The starting design is a 67-residue minibinder of three helices, with no reliably predicted way of sitting on its target, a CULT domain-containing protein from Oceanospirillales. All structures and effects on binding here are computed estimates, not measurements.

Target sequence: MLLASKQHAFEWINRFLDGVEDAIKTPVKDWEEASVQAKKPLVCRYCLSPIPTEAAAISMAGQHYHSQCNPHGYFFHFGCFSDAPGCRIIGDPATTDSWFNGYAWQIANCGHCQVHLGWYFSGQSPTFFGLLHNRLMHTP

Starting binder sequence: QEEEFTSEELKEAFEFLYDQFEDLFENNSDDEESRELAIKLIRMMQVVMEFMPEEDKEEIEYLFYHP

Predicted complex (target, then binder):
Amino acid sequence: MLLASKQHAFEWINRFLDGVEDAIKTPVKDWEEASVQAKKPLVCRYCLSPIPTEAAAISMAGQHYHSQCNPHGYFFHFGCFSDAPGCRIIGDPATTDSWFNGYAWQIANCGHCQVHLGWYFSGQSPTFFGLLHNRLMHTP
Amino acid sequence: QEEEFTSEELKEAFEFLYDQFEDLFENNSDDEESRELAIKLIRMMQVVMEFMPEEDKEEIEYLFYHP
Repeated sequence: MLLASKQHAFEWINRFLDGVEDAIKTPVKDWEEASVQAKKPLVCRYCLSPIPTEAAAISMAGQHYHSQCNPHGYFFHFGCFSDAPGCRIIGDPATTDSWFNGYAWQIANCGHCQVHLGWYFSGQSPTFFGLLHNRLMHTP
Repeated sequence: QEEEFTSEELKEAFEFLYDQFEDLFENNSDDEESRELAIKLIRMMQVVMEFMPEEDKEEIEYLFYHP
């Protein structure tokens, strides 16, 4: 198709970047000092938006941390959480190739920066989020 | 500006952006500049996907985001 397709895409990306500015903000500016409020949030590594809390951590299939490989050869390390208010759940539930028997899955992204954070598992009880360990961090 | 991106070009652009994003993440600088770049890469990947036909979006999701 194009002799310089990577260069063409790179030029398109650069043009797009020139047209978009100041959309990147750190979501955390002010820190509450009260220790009673310190349910330690886990934040999106990229935009610092709160995603789950550590209190929402649960075990599924006998363990909190899971390791799975997708068809593209990427290895995912994720933890299970009963709730993740910072996520945006995307698309219709799918049952194919679910890592958890009987569960449908949906892609879960960060609600602020839209990075892929993991999956929402539903259709069985309890519902839960599987959230990529390497895309969350403790608050700095 | 005149020609639209083909399906193949959009997939290559997505893969390029994803590789850049992963390289940034793998080197794991937690400074503000690295986070700003990561956010731009994420947004560019989303825009690229919005131009894709649904069949191609499903392929990308299967390869990169499917459990």

Each candidate makes substitutions in the incumbent, the best binder so far, which is initially the starting design.

## Candidate 1

Problem: Does F16L/F21L/P67L sacrifice binding strength?

Solution: Yes, predicted strength falls, and the incumbent stays. Two aromatic rings in the binder's first helix become smaller leucines, and its terminal proline becomes a more flexible one. Neither design has a reliable placement, so contacts cannot explain the loss.

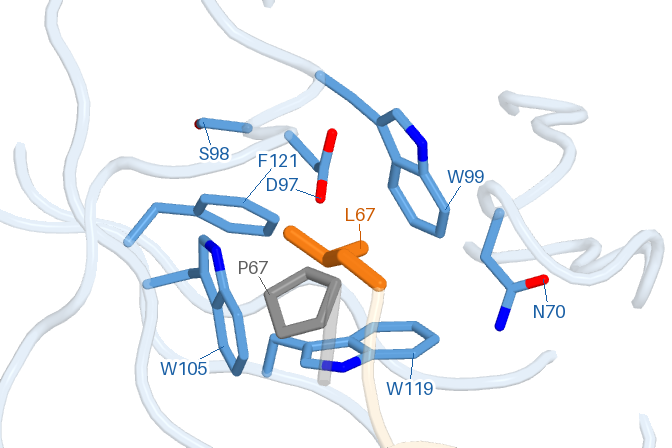
P67L near target Trp99, Trp105 and Trp119, with the old side chain gray, the new one orange and target residues blue. Here and below, any dashes link polar atoms that lie close in one sampled model; some don't hold up in repeat predictions, and the text doesn't count them.

## Candidate 2

Problem: After R43S, how well does this binder bind?

Solution: About as well as before, by prediction, so the substitution is not kept. A long, positive side chain in the binder's second helix becomes short and neutral, and the placement remains unresolved.

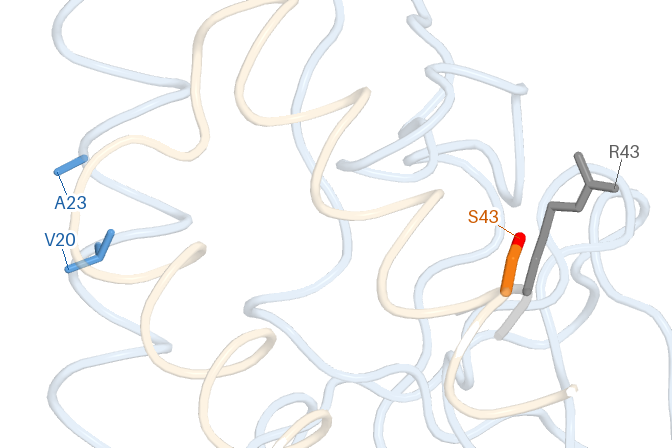
R43S with target Val20 and Ala23.

## Candidate 3

Problem: Compared with the incumbent, does the V47A version have improved binding?

Solution: No, predicted binding is on a par, and the binder keeps Val47. Alanine generally suits a helix better but offers less nonpolar surface. Neither version settles on the target.

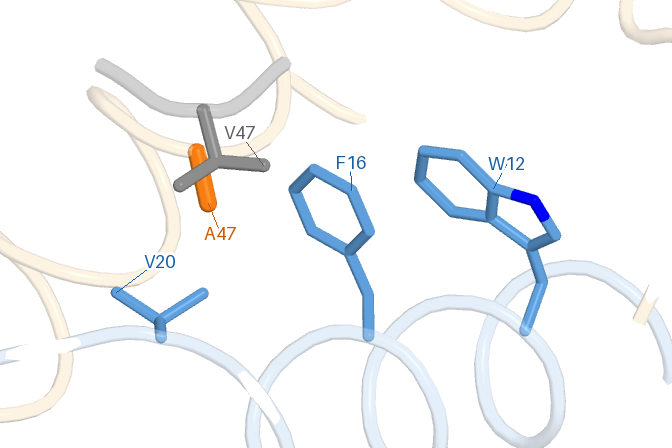
V47A with target Trp12, Phe16 and Val20.

## Candidate 4

Problem: True or false: N28G makes this a weaker binder.

Solution: False; its computed binding barely shifts. Glycine removes an amide side chain from a binder loop and just grazes target Ile24 and Val28. So light a contact presumably adds little, and the incumbent stays.

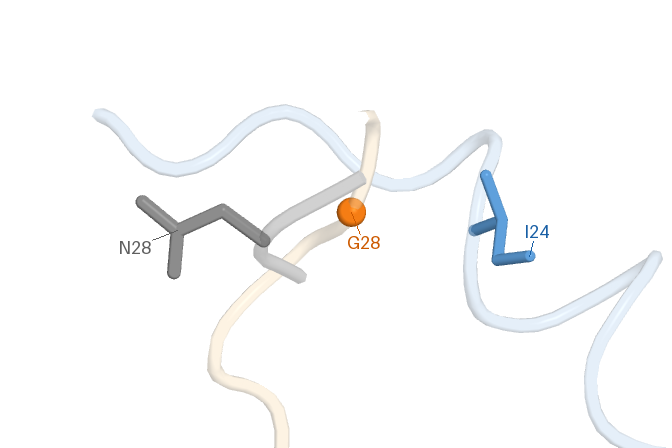
N28G beside target Ile24, with the old binder laid onto the new pose.

## Candidate 5

Problem: Suppose N28H were present. Would this become a poorer binder?

Solution: No, it is expected to be about as good as before. An imidazole ring at the same loop position yields no dependable placement, and the binder keeps Asn28.

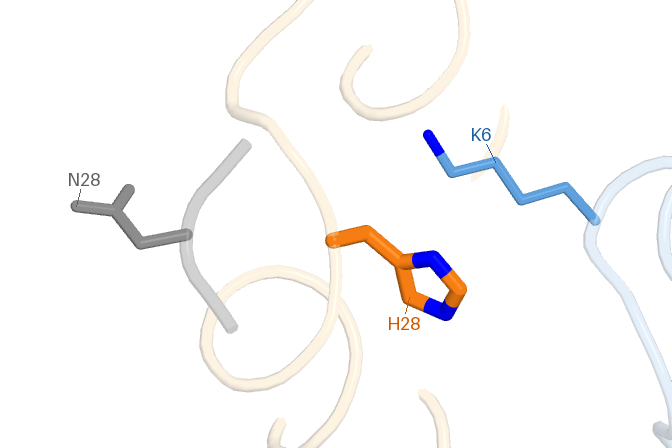
N28H beside target Lys6, with the old binder overlaid on the new pose.

## Candidate 6

Problem: Does T6S/E22K/Y65F sacrifice binding strength?

Solution: No, modelled strength is preserved. The binder loses a methyl group in a loop, reverses a charge in its first helix and drops a hydroxyl in its third. No clear interface emerges, and none of these is kept.

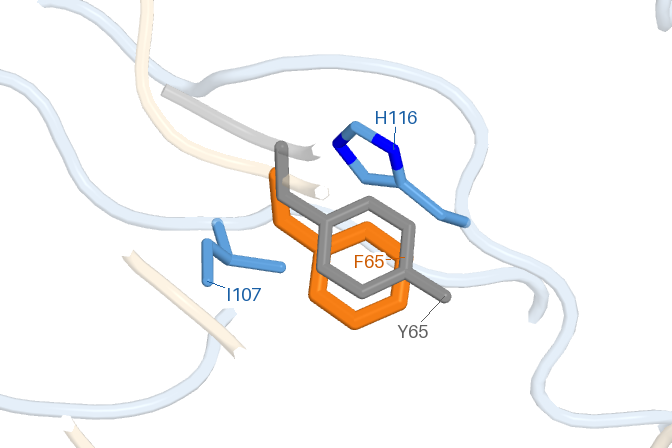
Y65F with target Ile107 and His116.

## Candidate 7

Problem: After F64K, how well does this binder bind?

Solution: Probably about as well as before, the prediction suggests. A flexible, charged chain replaces a ring in the binder's third helix. With neither version firmly placed, this says little about the ring's value, and the incumbent stays.

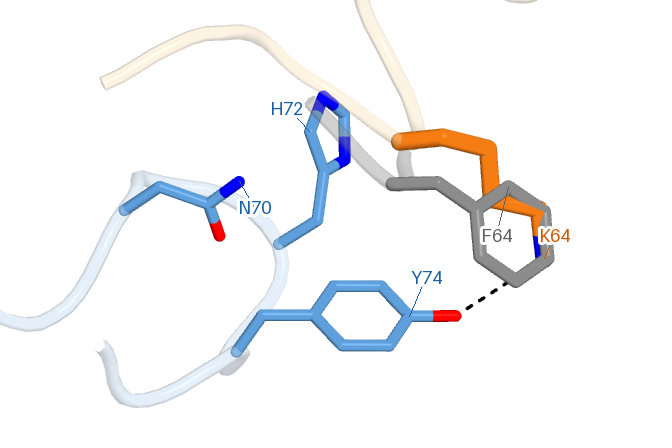
F64K with target Asn70, His72 and Tyr74.

## Candidate 8

Problem: Against the incumbent, does F5M/I39F/R43F improve binding?

Solution: No, predicted binding declines, and the set is dropped. A binder loop trades a ring for methionine, while the second helix gains two bulky rings and loses a charge. There are no trustworthy contacts to show which change matters.

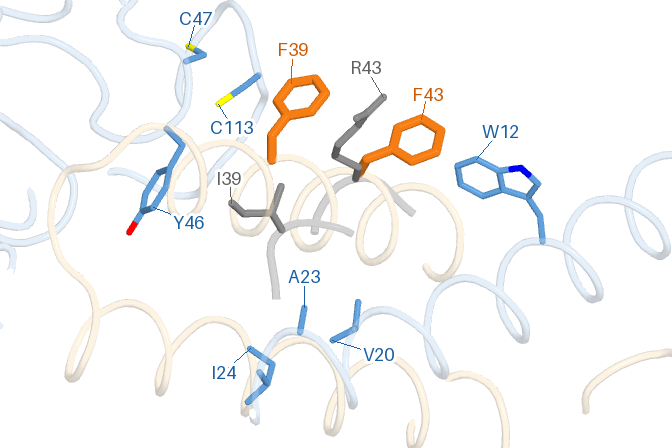
I39F/R43F with target Ile24, Tyr46, Cys47 and Cys113.

## Candidate 9

Problem: True or false: N28T/K40Y/V48P weakens binding.

Solution: False; predicted binding hardly moves, and the incumbent stays. Threonine enters a binder loop, while tyrosine and proline enter the second helix. Proline usually disrupts helices, but a design without a settled interface may have little to lose.

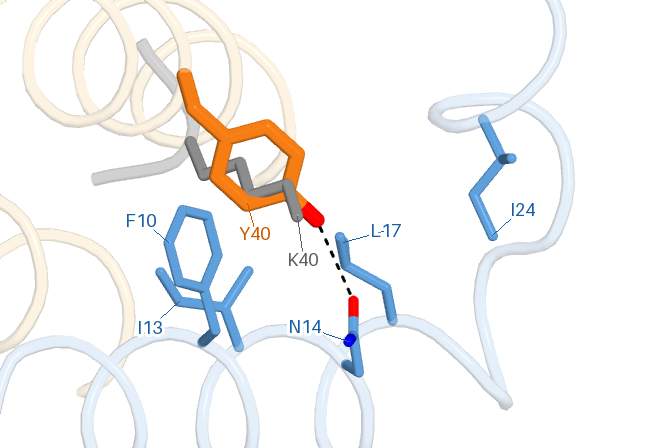
K40Y with target Phe10, Ile13, Leu17 and Ile24.

## Candidate 10

Problem: Suppose A13Q/E36I/L63D were present. Would binding be poorer?

Solution: No, it is computed to be much the same. The binder's first and third helices become more polar, and its second more hydrophobic. Its position on the target remains uncertain, and the set is left behind.

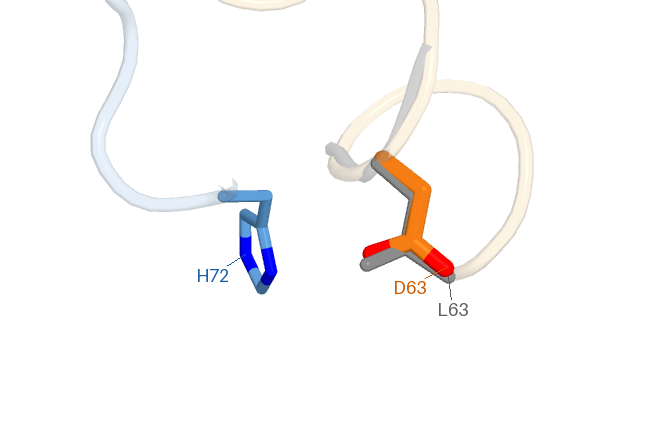
L63D beside target His72.

## Candidate 11

Problem: Does Y65K sacrifice binding strength?

Solution: Yes, predicted strength is lost, so the incumbent stays. Phenylalanine at this third-helix position is tolerated in candidate 6, which hints that a nonpolar side chain suits it better than a charge. No reliable contacts confirm this.

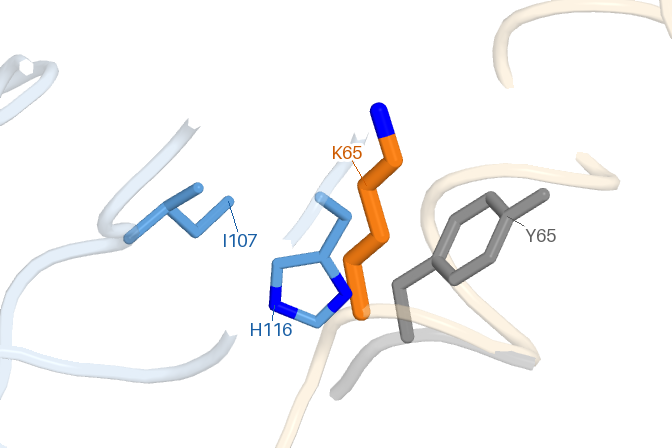
Y65K with target Ile107 and His116.

## Candidate 12

Problem: After I39L/Y65M, how well does this binder bind?

Solution: Better than before, by prediction, and it becomes the incumbent. The binder now has a defined seat. Its Leu39, in the second helix, rests against target Tyr46, Cys47 and Cys113. Its Met65, in the third, lies against target Ile107 and His116 and makes a backbone hydrogen bond to target Trp119.

Leucine branches farther from the backbone than isoleucine, and methionine is flexible like lysine but uncharged. Both plausibly fit these largely nonpolar patches, though neither can be credited alone.

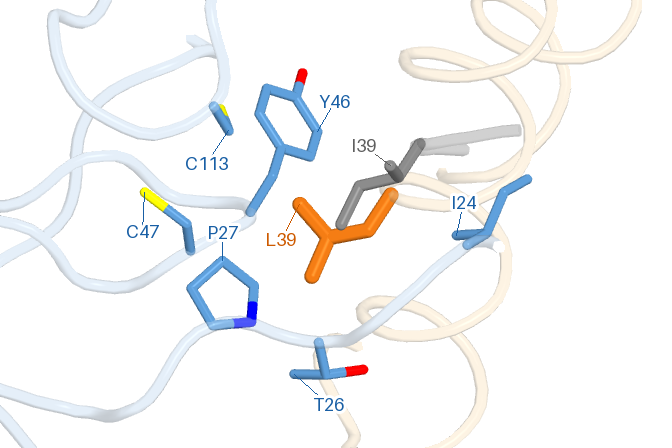
I39L with target Tyr46, Cys47 and Cys113.

## Candidate 13

Problem: Compared with the incumbent, does Q1S/L17D/L39F bind better?

Solution: No, predicted binding declines sharply, and the set is rejected. The defined placement disappears. Binder Leu17 touches target Ile13 in the incumbent, so aspartate puts charge at a hydrophobic contact. Phenylalanine may crowd the spot that binder Leu39 fills beside target Tyr46, Cys47 and Cys113. Binder Gln1 has no steady contact, making the other two substitutions likelier causes.

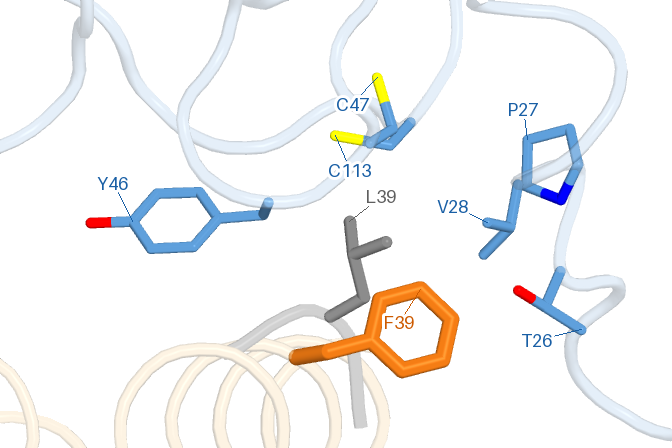
L39F with target Thr26, Tyr46, Cys47 and Cys113.

## Candidate 14

Problem: True or false: F64V makes this a weaker binder.

Solution: True, it is predicted to be much weaker, and the incumbent stays. Binder Phe64 lies against target Tyr74, and with valine the binder has no reliable seat. The short, branched side chain probably cannot replace contact between two rings, and it also suits a helix less well. Losing this ring may cost little in candidate 7 because there is no settled interface to disrupt.

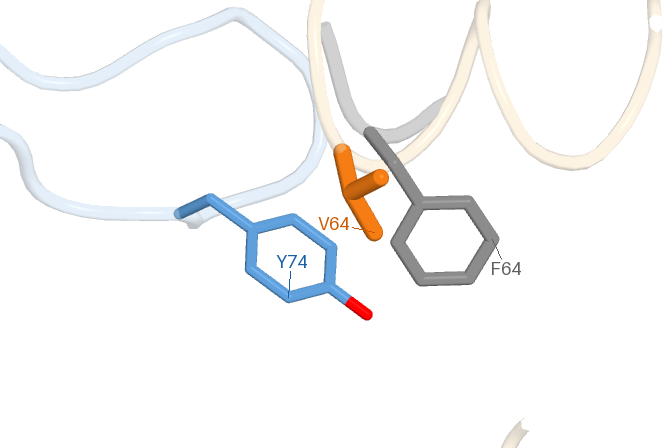
F64V beside target Tyr74.

## Candidate 15

Problem: Suppose Y62R were present. Would this become a poorer binder?

Solution: No, a far better one by prediction, and the new incumbent. In the binder's third helix, Tyr62 leans on target His72, whereas Arg62 makes a backbone hydrogen bond to target Asn70 as the binder shifts. That bond does not require arginine's side chain, so the gain may come from the repositioning. The contacts explain it only partly.

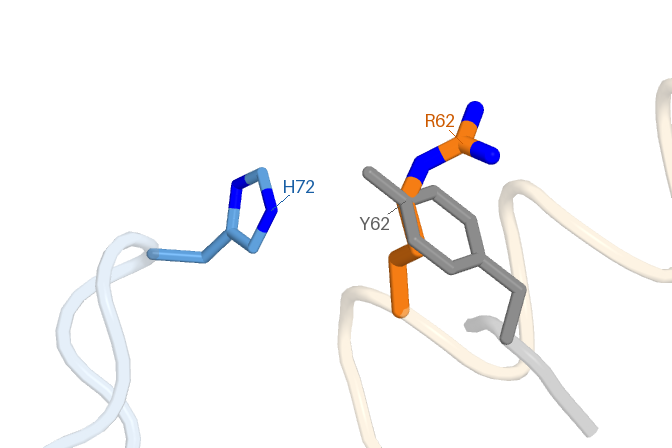
Y62R beside target His72.

## Candidate 16

Problem: Does E36Q sacrifice binding strength?

Solution: No, computed strength is preserved, although the binder shifts. Neither glutamate nor its neutral counterpart holds a steady target contact from this second-helix position, so the charge seems to matter little. The incumbent keeps Glu36.

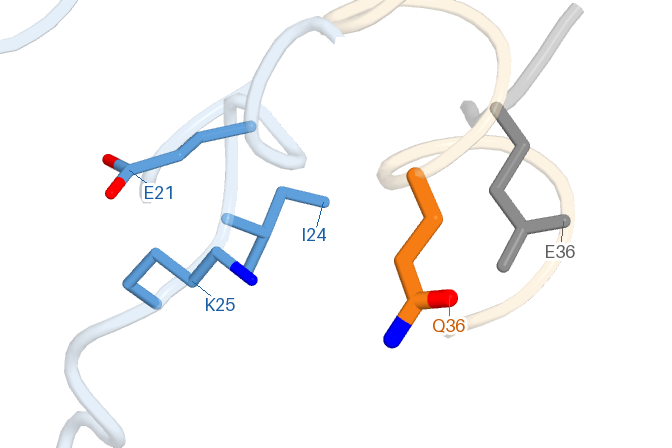
E36Q with target Glu21, Ile24 and Lys25.

## Candidate 17

Problem: After F5V/R35V/H66L, how well does this binder bind?

Solution: Far less well, by prediction, so the incumbent stays. There, binder Arg35 lies along target Tyr46 and Leu48, while binder His66 touches target Trp105 and bonds through its backbone to target Asn70. Binder Phe5 has no steady contact. The candidate loses its defined placement, perhaps because valine lacks arginine's reach or leucine fits poorly in the binder's last loop. The three effects cannot be separated.

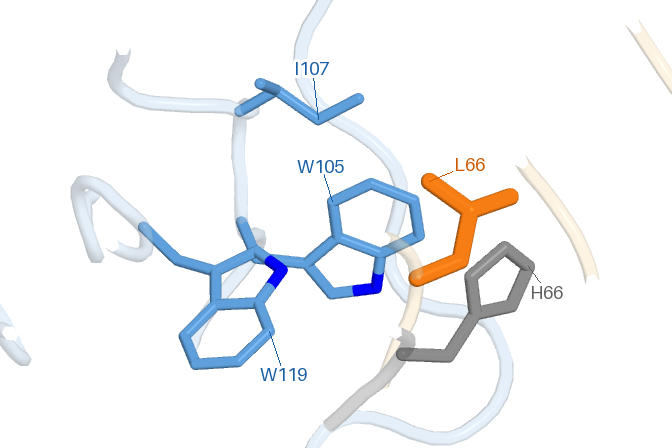
H66L with target Trp105, Ile107 and Trp119.

## Candidate 18

Problem: Against the incumbent, does the F25E version have improved binding?

Solution: No, predicted binding is on a par, and it is not kept. Binder Phe25, in the first helix, rests on target Arg45 and Tyr46. Glutamate retains contact with Tyr46, adds a hydrogen bond to it and forms a salt bridge with target Arg135.

Elsewhere, binder Glu61 gains contact with target Ile107, but binder Glu22 loses its own bridge to target Arg135, and binder Arg62 its bond to target Asn70. The gains and losses appear to cancel.

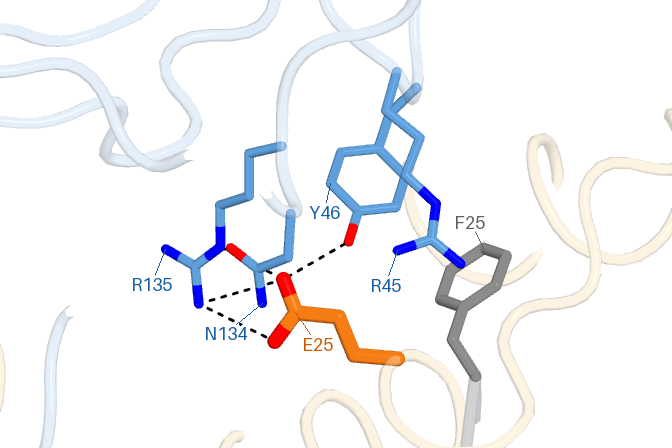
F25E with target Arg45, Tyr46 and Arg135, the old binder laid onto the new pose.

## Candidate 19

Problem: True or false: F25T/L63I/H66G makes this a weaker binder.

Solution: False, it is predicted to be stronger, and it becomes the incumbent. Binder Thr25 still touches target Tyr46 and replaces the ring's contact with target Arg45 with a backbone hydrogen bond. Binder Ile63, like leucine before it, touches target His72 and bonds through its backbone to target Asn70. Binder Gly66 gives up histidine's contact with target Trp105 but keeps its backbone bond to the same Asn70.

The binder also shifts. Its Ala13, Tyr18 and Arg43 now meet target Trp12, Tyr74 and Ile24 respectively, while its Tyr18 and Arg62 lose hydrogen bonds to target Arg135 and Asn70. Smaller side chains may let the helices settle more snugly, but no substitution is tested alone.

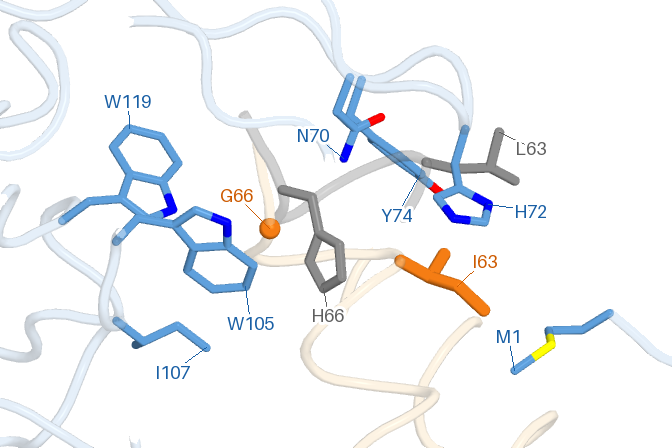
L63I/H66G with target Asn70, His72 and Trp105.

## What the target wants

Candidate 19 is the best design overall. It carries F25T/I39L/Y62R/L63I/Y65M/H66G and is predicted to bind far better than the start, with a confidently modelled interface.

Final binder sequence: QEEEFTSEELKEAFEFLYDQFEDLTENNSDDEESRELALKLIRMMQVVMEFMPEEDKEEIERIFMGP

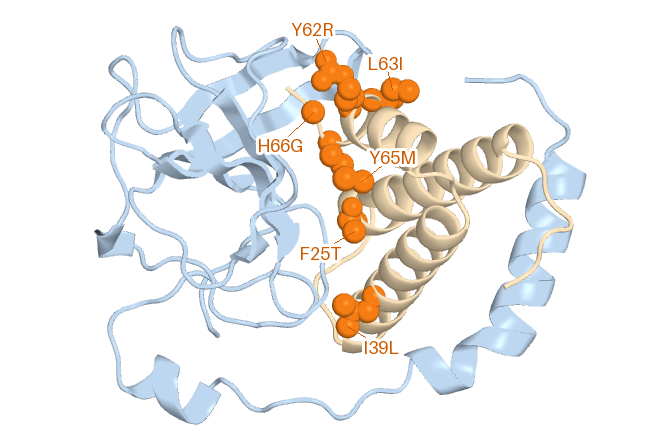
The whole final complex, with the target pale blue, the binder pale orange and side chains that differ from the start as orange spheres.

The predictions favor a largely hydrophobic interface over three target patches. On the first, around target Tyr46, Cys47, Leu48 and Cys113, the favored binder offers a medium aliphatic side chain at Leu39 and a long one at Arg35, supported by its Phe21 and Ile42. Binder position 25 accepts polar residues that maintain contact with target Tyr46, and binder Asp30 pairs with target Arg45.

On the second, the predictions favor an aromatic ring at binder position 64 against target Tyr74, and flexible, nonpolar Met65 against target Ile107 and His116. The backbones of binder Ile63 and Gly66 hold target Asn70, and binder Pro67 nestles among target Trp99, Trp105 and Trp119. Arginine is strongly favored over tyrosine at binder position 62, although it has no steady contact in the final complex.

On the third, binder Phe5, Leu10, Phe16, Leu17, Met44, Val47, Val48 and Phe51 cover the target helix bearing Trp12, Ile13, Phe16 and Leu17. The case for nonpolar side chains here rests mainly on the modelled structure.

The predictions disfavor valine at binder position 64 and, in the starting design, lysine at 65. With less certainty, since these come in groups, they also argue against aspartate at 17, phenylalanine at 39, valine at 35 and leucine at 66.